Side-chain requirements for a minibinder against an Alkalimonas response regulator receiver domain

The site on this response regulator receiver domain-containing protein from Alkalimonas posed a problem of mixed chemistry. A cluster of aspartates lay beside exposed methionine, tyrosine and proline side chains, with basic residues nearby. A binder had to cover nonpolar surface while giving charged groups either a partner or access to water.

Target sequence: MTTARVLLLDDDSYMLNAYQRMLRAAPYPCHFEQSCSQARQFLAEHPTELLLIDYLMPEQNGLDFCKGQSAWAMATRCYLLSGMETTSEMQQAVTQGLIQGILTKPITKAELLAFLHQQLS

Starting sequence of the 92-residue minibinder: GHRIDREVRRLMEEFLREIEDEDIRMLARAMLLRALREYPISVQKEFFERFVRLYREHLPEGALEALRRLMAIRERAAASGGESYLSALRRQ

A model of the two together, with the target as the first chain:
């Protein structure tokens, strides 16, 4: 089991390409998935320490994805990536421990790397 | 309505051409397409204003001007009963 395993979920291929480019020199493995079904499969098969998930996705928003997690995801810390102002629903999810926090988009390469270093060190 | 899409696309490409750093240009393209497709106009403004603040050193005046013109078109469409235009963007 690696302690630096990250899954980044975003249905937008342009956003995933941007994240992959930002993180290409990261000193820990980062996995990228474009669909909720593939992300669930990955999480079911691989212990994952950190999930970064886009909030606005067409079939299921990122908050609902995190709320729908079973015991398999209890060890996974979830953060929403959002370009919108934090809603009361998002705040309640943080307070309830369903997600660990919200990262505001746009996020810089430096901010993303610093955040991951803090969370995975 | 697709003429607005063409001019918005043209200004987007103009904005992107002014950004020399490839990583920042790629991020800007991804973010612009996502915001234009999925966010309400008020959120788009705030999003782009934050982007400009974070990346100011990489945005020559030509890029700033193209972005301002793009946002003005979006705001006009929203204000002039552009509910159909805004609704079409939200359906994505």
């Amino acid at each position: 089991m690696t302690t630096a395993r990250v899954l980044l979920l975003d249905d937008d291929s342009y956003m995933l390409n941007a994240y992959q480019r930002m993180l290409r020199a990261a000193p820990y493995p980062c996995h990228f998935e474009q669909s909720c079904s593939q992300a669930r499969q990955f999480l079911a098969e691989h212990p994952t320490e950190l999930l970064l998930i886009d909030y606005l996705m067409p079939e299921q928003n990122g908050l609902d994805f995190c709320k729908g997690q079973s015991a398999w995801a209890m060890a996974t810390r979830c953060y929403l990536l959002s370009g919108m102002e934090t809603t009361s629903e998002m705040q309640q999810a943080v307070t309830q421990g369903l997600i660990q926090g919200i990262l505001t988009k746009p996020i810089t390469k430096a901010e993303l790397l610093a955040f991951l270093h803090q969370q995975l060190s | 309505g697709h003429r607005i899409d063409r001019e918005v696309r043209r200004l987007m490409e103009e904005f992107l051409r002014e950004i020399e750093d490839e990583d920042i240009r790629m991020l800007a393209r991804a973010m612009l397409l996502r915001a234009l497709r999925e966010y309400p106009i008020s959120v788009q403004k705030e999003f782009f204003e934050r982007f400009v603040r974070l990346y100011r050193e990489h945005l020559p005046e030509g890029a700033l001007e193209a972005l301002r013109r793009l946002m003005a078109i979006r705001e006009r469409a929203a204000a002039s009963g552009g509910e159909s235009y805004l609704s079409a963007l939200r359906r994505q």

All structures and binding effects were computational predictions, and none was measured experimentally. Each trial mutated the best design so far, called the parent, and was compared with it. The starting binder met the target mainly through helices 2 and 3 and the loop between them.

Trial 1 made M26V in binder helix 2, and the modelled interface improved greatly. Methionine had rested against target R21, whereas valine reached both R21 and A18, and binder L27 also gained contact with A18. The shorter, branched side chain probably let the helix sit more snugly against the small target alanine. M26V was carried forward.

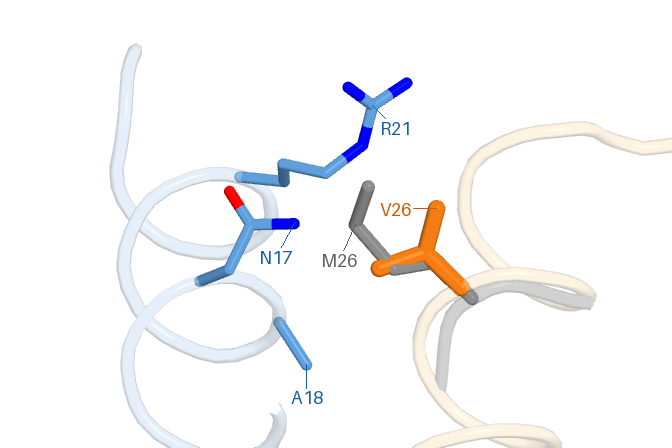
M26V is shown with target N17, A18 and R21, with the old side chain in gray, the new one in orange and target residues in blue. Here and below, any dashes link polar atoms that lie close in one sampled model; only those that persist from model to model count as bonds in the text.

With A30W in trial 2, the modelled interface deteriorated sharply. Binder A30, in helix 2, had lain against target Y14 and M15, and the variant could not be placed reliably on the target. A space suited to a methyl group probably could not admit an indole ring. The parent was retained.

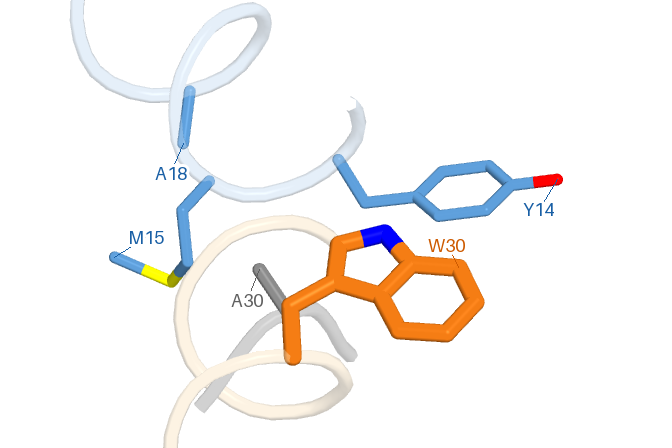
A30W is shown with target Y14, M15 and A18.

Trial 3 introduced F51L in binder helix 3, and the modelled interface deteriorated. Phenylalanine had rested on target P106, which leucine only grazed, and binder F47 lost contact with target G83. Aromatic faces associate well with proline rings, and leucine apparently lacked the reach or shape to substitute. The mutation was dropped.

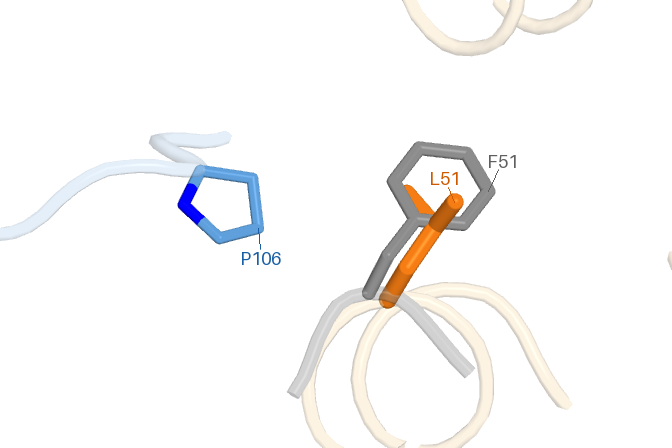
F51L is shown with target P106.

In trial 4, A30L caused the modelled interface to deteriorate severely. As with tryptophan, no dependable binding arrangement emerged to replace the fit of alanine against target Y14 and M15. Even a medium-sized hydrophobic side chain seemed too large here, and alanine stayed.

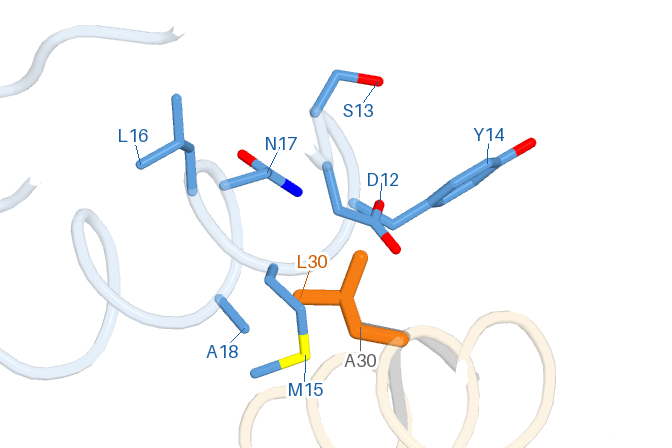
A30L, with the variant laid onto the parent's pose, is shown among target residues including Y14, M15 and A18.

Trial 5 combined A30L+V43T, and the modelled interface deteriorated greatly. Binder V43 in helix 3 had touched target M84, and threonine put a hydroxyl in place of one of its methyl groups. The placement of the binder was again uncertain. Because A30L alone had done the same, the effect of V43T could not be judged. Neither was kept.

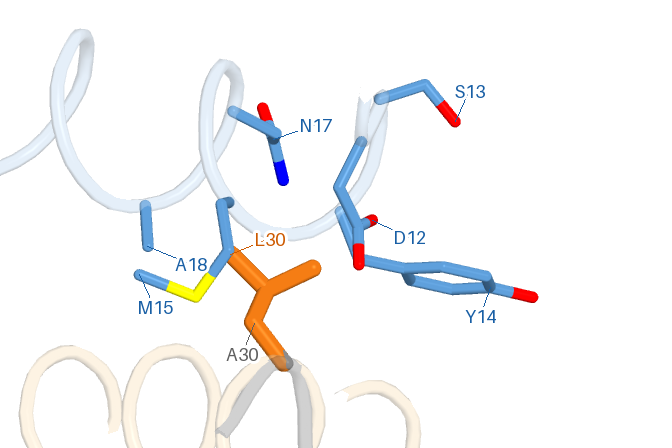
A30L, with the double variant laid onto the parent's pose, is shown among target residues including Y14, M15 and A18.

After E22R+Y39D in trial 6, the modelled interface deteriorated. Binder E22 in helix 2 had formed a salt bridge with target R21, and arginine kept the contact but brought like charges together. Binder Y39, in the loop, had covered target L56, G83 and M84, whereas aspartate found no lasting partner. Either the charge reversal or the loss of aromatic cover could have contributed, and the parent stood.

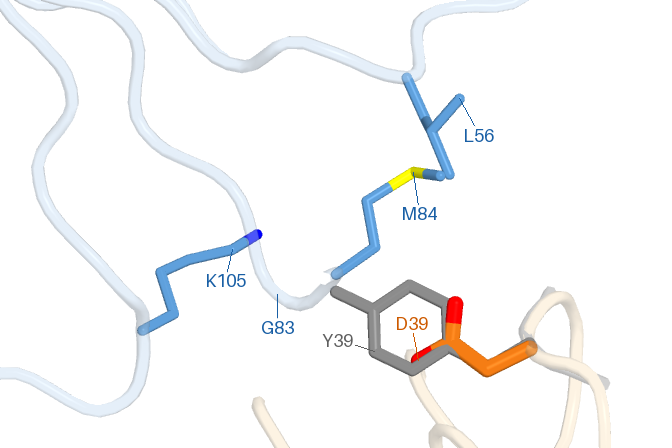
Y39D is shown with target L56, G83, M84 and K105.

Trial 7 tested E46Y in binder helix 3, and the modelled interface deteriorated. The mutation removed a negative charge near target E85, but tyrosine made no consistent contact, and binder F51 and L54 both lost target P106. Any relief of repulsion was apparently outweighed by poorer seating of helix 3. Glutamate remained.

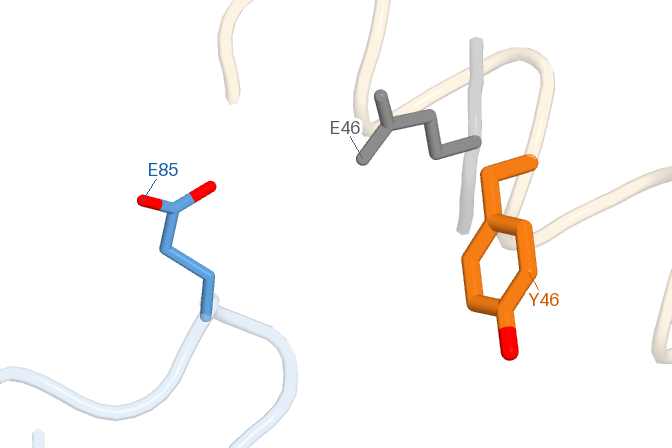
E46Y is shown with target E85.

The modelled interface deteriorated sharply with R29Y+L54M in trial 8. Binder R29 in helix 2 had leaned on target Y14, and binder L54 in helix 3 on target P106 and T108. The variant had no trustworthy pose, so neither the rigid ring at 29 nor the more flexible chain at 54 could be singled out. Both were discarded.

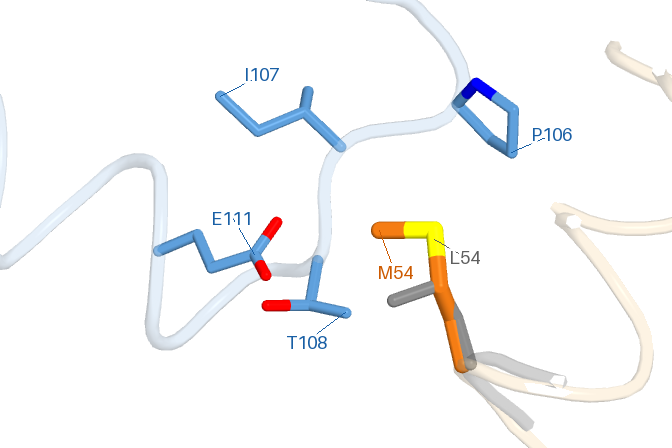
L54M is shown with target P106, I107, T108 and E111.

Trial 9 paired L27Y+L33R in binder helix 2, and the modelled interface improved greatly. Tyrosine kept the leucine's contacts with target A18 and M22, extended to P106 and I107, and hydrogen-bonded to the I107 backbone. Arginine at 33 still lay against target Y14 and added a salt bridge to D12. Binder Y55 also gained a hydrogen bond to the I107 backbone, while binder M31 shifted from target P106 to K105 and binder R34 lost its packing against D12.

Both new side chains offered a polar tip while preserving nonpolar contact, which plausibly explained the gain, although their shares were not separated. The double mutant became the parent.

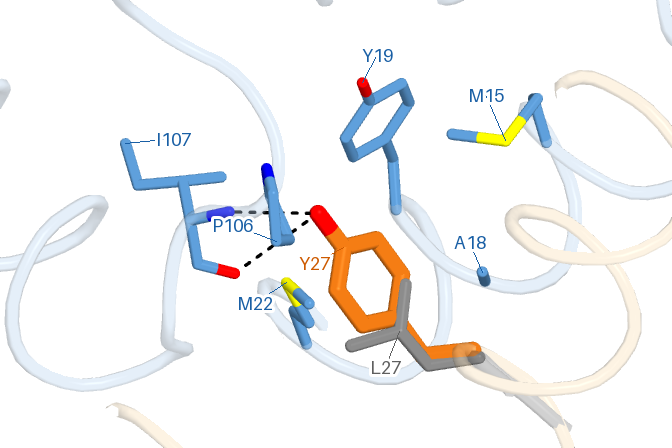
L27Y is shown with target M15, A18, Y19, M22, P106 and I107.

With R50V in trial 10, the modelled interface was essentially unchanged. Binder R50, in helix 3, had touched target T104 and P106 and hydrogen-bonded to the P106 backbone. Valine kept only the packing against P106, suggesting that the arginine's other interactions added little. The parent was retained.

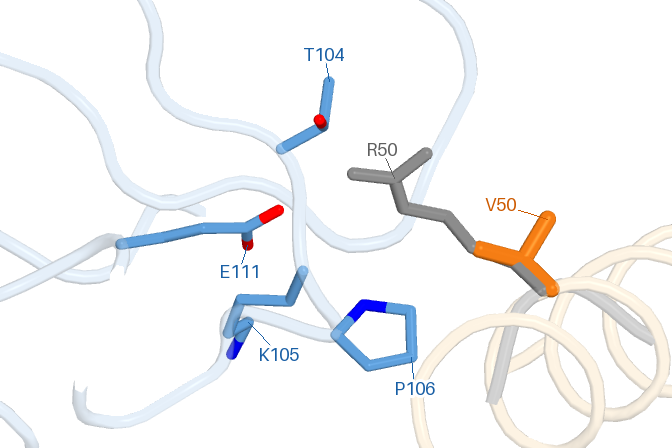
R50V is shown with target T104, K105, P106 and E111.

R50S, in trial 11, left the modelled interface about the same. Serine also touched target P106 without the hydrogen bond or the T104 contact. Position 50 thus appeared to need neither charge nor much bulk, but arginine stayed because nothing was gained.

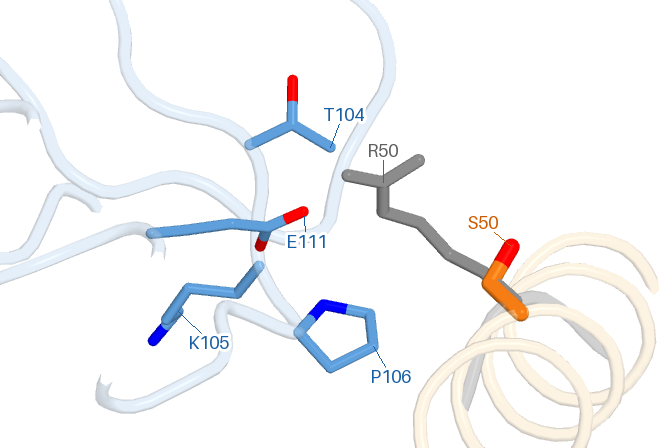
R50S is shown with target T104, K105, P106 and E111.

Trial 12 made D23E in binder helix 2, and the modelled interface deteriorated. Aspartate had formed salt bridges with target R21 and R24. Glutamate still touched R21, but paired with target K109 instead and hydrogen-bonded to the M22 backbone. Binder E22 lost its packing against R21, and binder Y55 its hydrogen bond to target I107. The extra methylene seemed to carry the charge away from its better partners, and the mutation was not adopted.

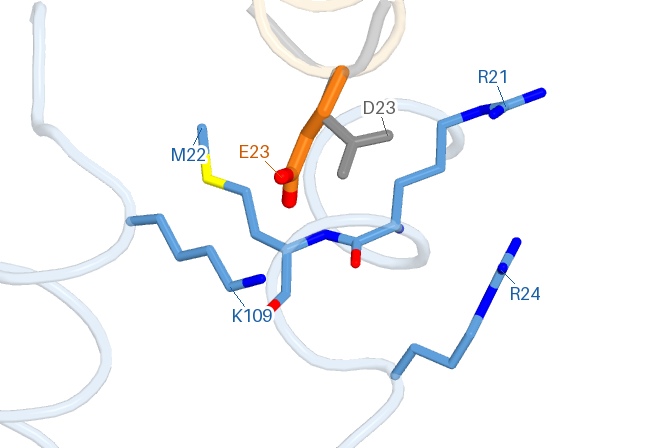
D23E is shown with target R21, M22, R24 and K109.

In trial 13, R50M+Y55D made the modelled interface deteriorate severely. Neither new side chain in helix 3 held on to the target. Binder Y55 had hydrogen-bonded to the target I107 backbone and rested against T108, and binder F51 and L54 now lost target P106 as well. The earlier tolerance at position 50 pointed toward Y55D, though methionine was not tested alone. The parent stood.

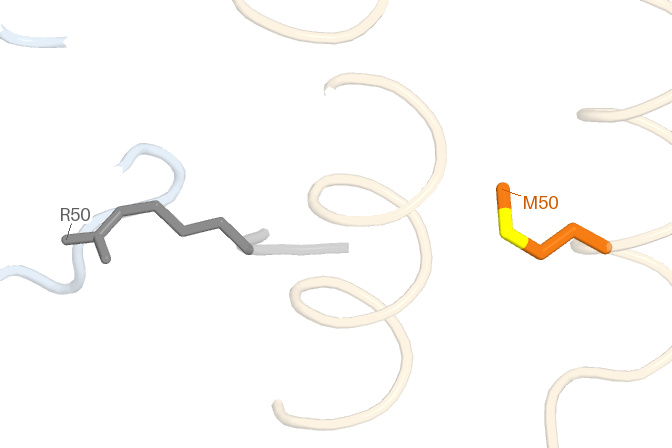
R50M is shown with the parent laid onto the new pose, with no target residue close enough to be drawn.

Trial 14 tested Y55D alone, and the modelled interface deteriorated greatly, so this mutation sufficed for a large loss. Aspartate made only glancing contact with target T108 and no hydrogen bond to I107. Renewed contacts of binder M31 with target P106 and binder R34 with target D12 did not compensate. A short, charged side chain probably could neither reach the backbone nor replace the ring, and tyrosine was kept.

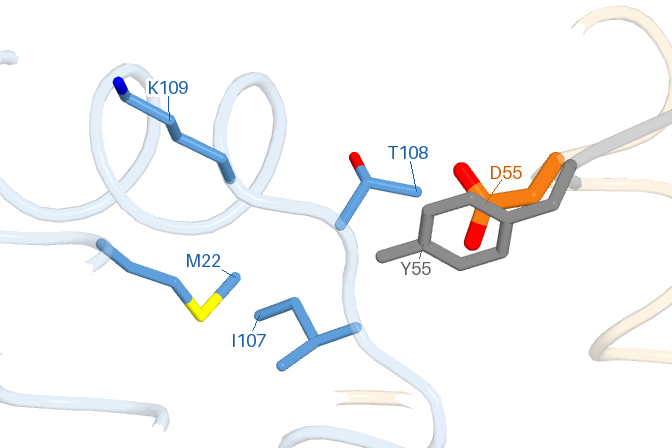
Y55D is shown with target M22, I107, T108 and K109.

With V26S+Y27M in trial 15, the modelled interface deteriorated sharply. Serine merely brushed target N17, A18 and R21. Methionine retained target M22 but gave up A18, P106, I107 and the backbone hydrogen bond, while binder M31 moved from target K105 to P106. Both mutations thinned the contact around target A18, and their effects could not be separated. Neither was carried forward.

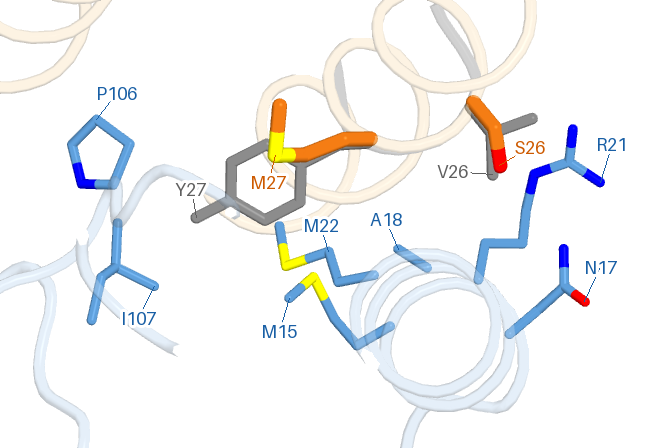
V26S+Y27M is shown with target M15, N17, A18, R21, M22, P106 and I107.

Trial 16 introduced F47T in binder helix 3, and the modelled interface improved. Phenylalanine had touched target G83, K105 and P106, whereas threonine touched only P106. Binder M31 regained target P106 and binder P40 reached target M84, although binder E38 came near the like-charged target D11. Removing the ring may have let neighbouring residues settle closer, but the contacts did not clearly explain the gain. This variant became the parent.

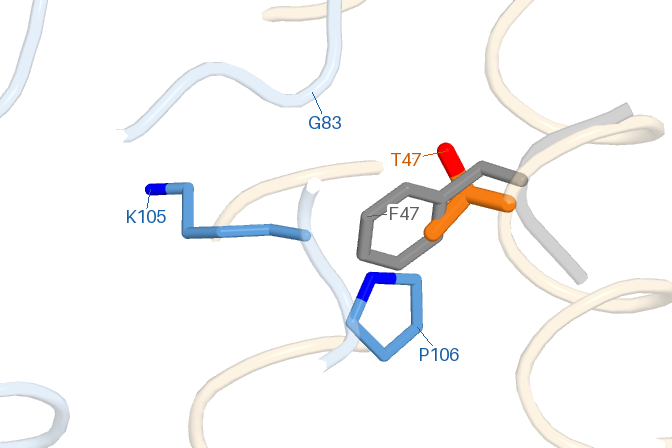
F47T is shown with target G83, K105 and P106.

The modelled interface deteriorated with D23G in trial 17. Glycine abolished the salt bridges to target R21 and R24, and binder E22 no longer packed against R21. Binder E46 moved away from target E85 without rescuing the result. As with D23E, losing the pairing with these arginines was the likely cost, and glycine may also have loosened the helix. Aspartate remained.

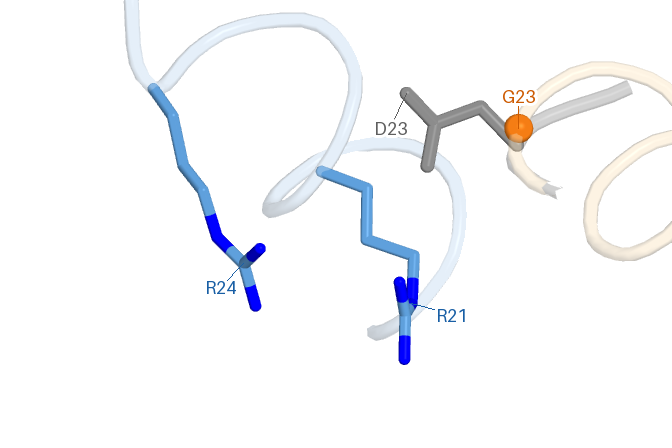
D23G is shown with target R21 and R24.

Trial 18 made E22K, and the modelled interface showed no clear change. Lysine kept contact with target R21 but replaced the salt bridge with a like-charge approach. That bridge therefore seemed dispensable, which made Y39D the likelier, though unconfirmed, cause of the loss in trial 6. The parent was retained.

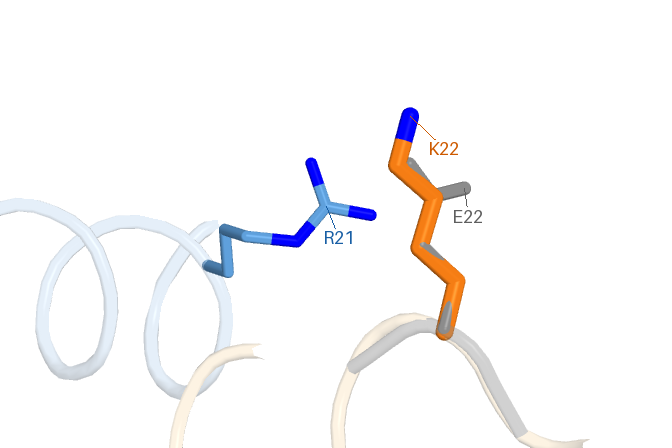
E22K is shown with target R21.

The best design overall was the variant from trial 16, carrying M26V+L27Y+L33R+F47T. Its modelled interface was confidently predicted and greatly improved over that of the starting binder.

Final sequence: GHRIDREVRRLMEEFLREIEDEDIRVYARAMLRRALREYPISVQKETFERFVRLYREHLPEGALEALRRLMAIRERAAASGGESYLSALRRQ

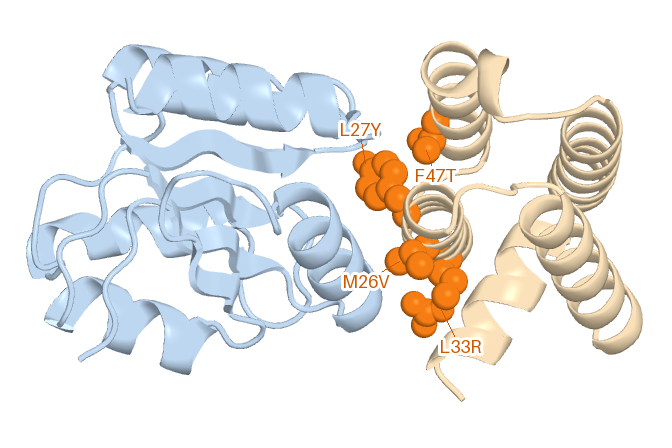
The final complex is shown with the target in pale blue, the binder in pale orange and the side chains that differ from the start as orange spheres.

On binder helix 2, the predictions favored compact side chains against the target's helical surface: valine at 26 beside target A18, and alanine at 30 against target Y14 and M15. They favored the short carboxylate of binder D23 between target R21 and R24. Tyrosine at 27 and arginine at 33 were favored as a pair, reaching the target I107 backbone and D12, respectively. Binder R34 and R37 also met the target's aspartate cluster, but were never varied.

On helix 3, the predictions favored phenylalanine at 51 against target P106, tyrosine at 55 against target I107 and T108, and the smaller threonine at 47. Aromatic cover from loop residue Y39 was probably useful too. Position 50 tolerated valine or serine, and position 22 tolerated lysine. The changes to avoid were added bulk at 30, lengthening or removing the acid at 23, leucine at 51, aspartate at 55 and tyrosine at 46.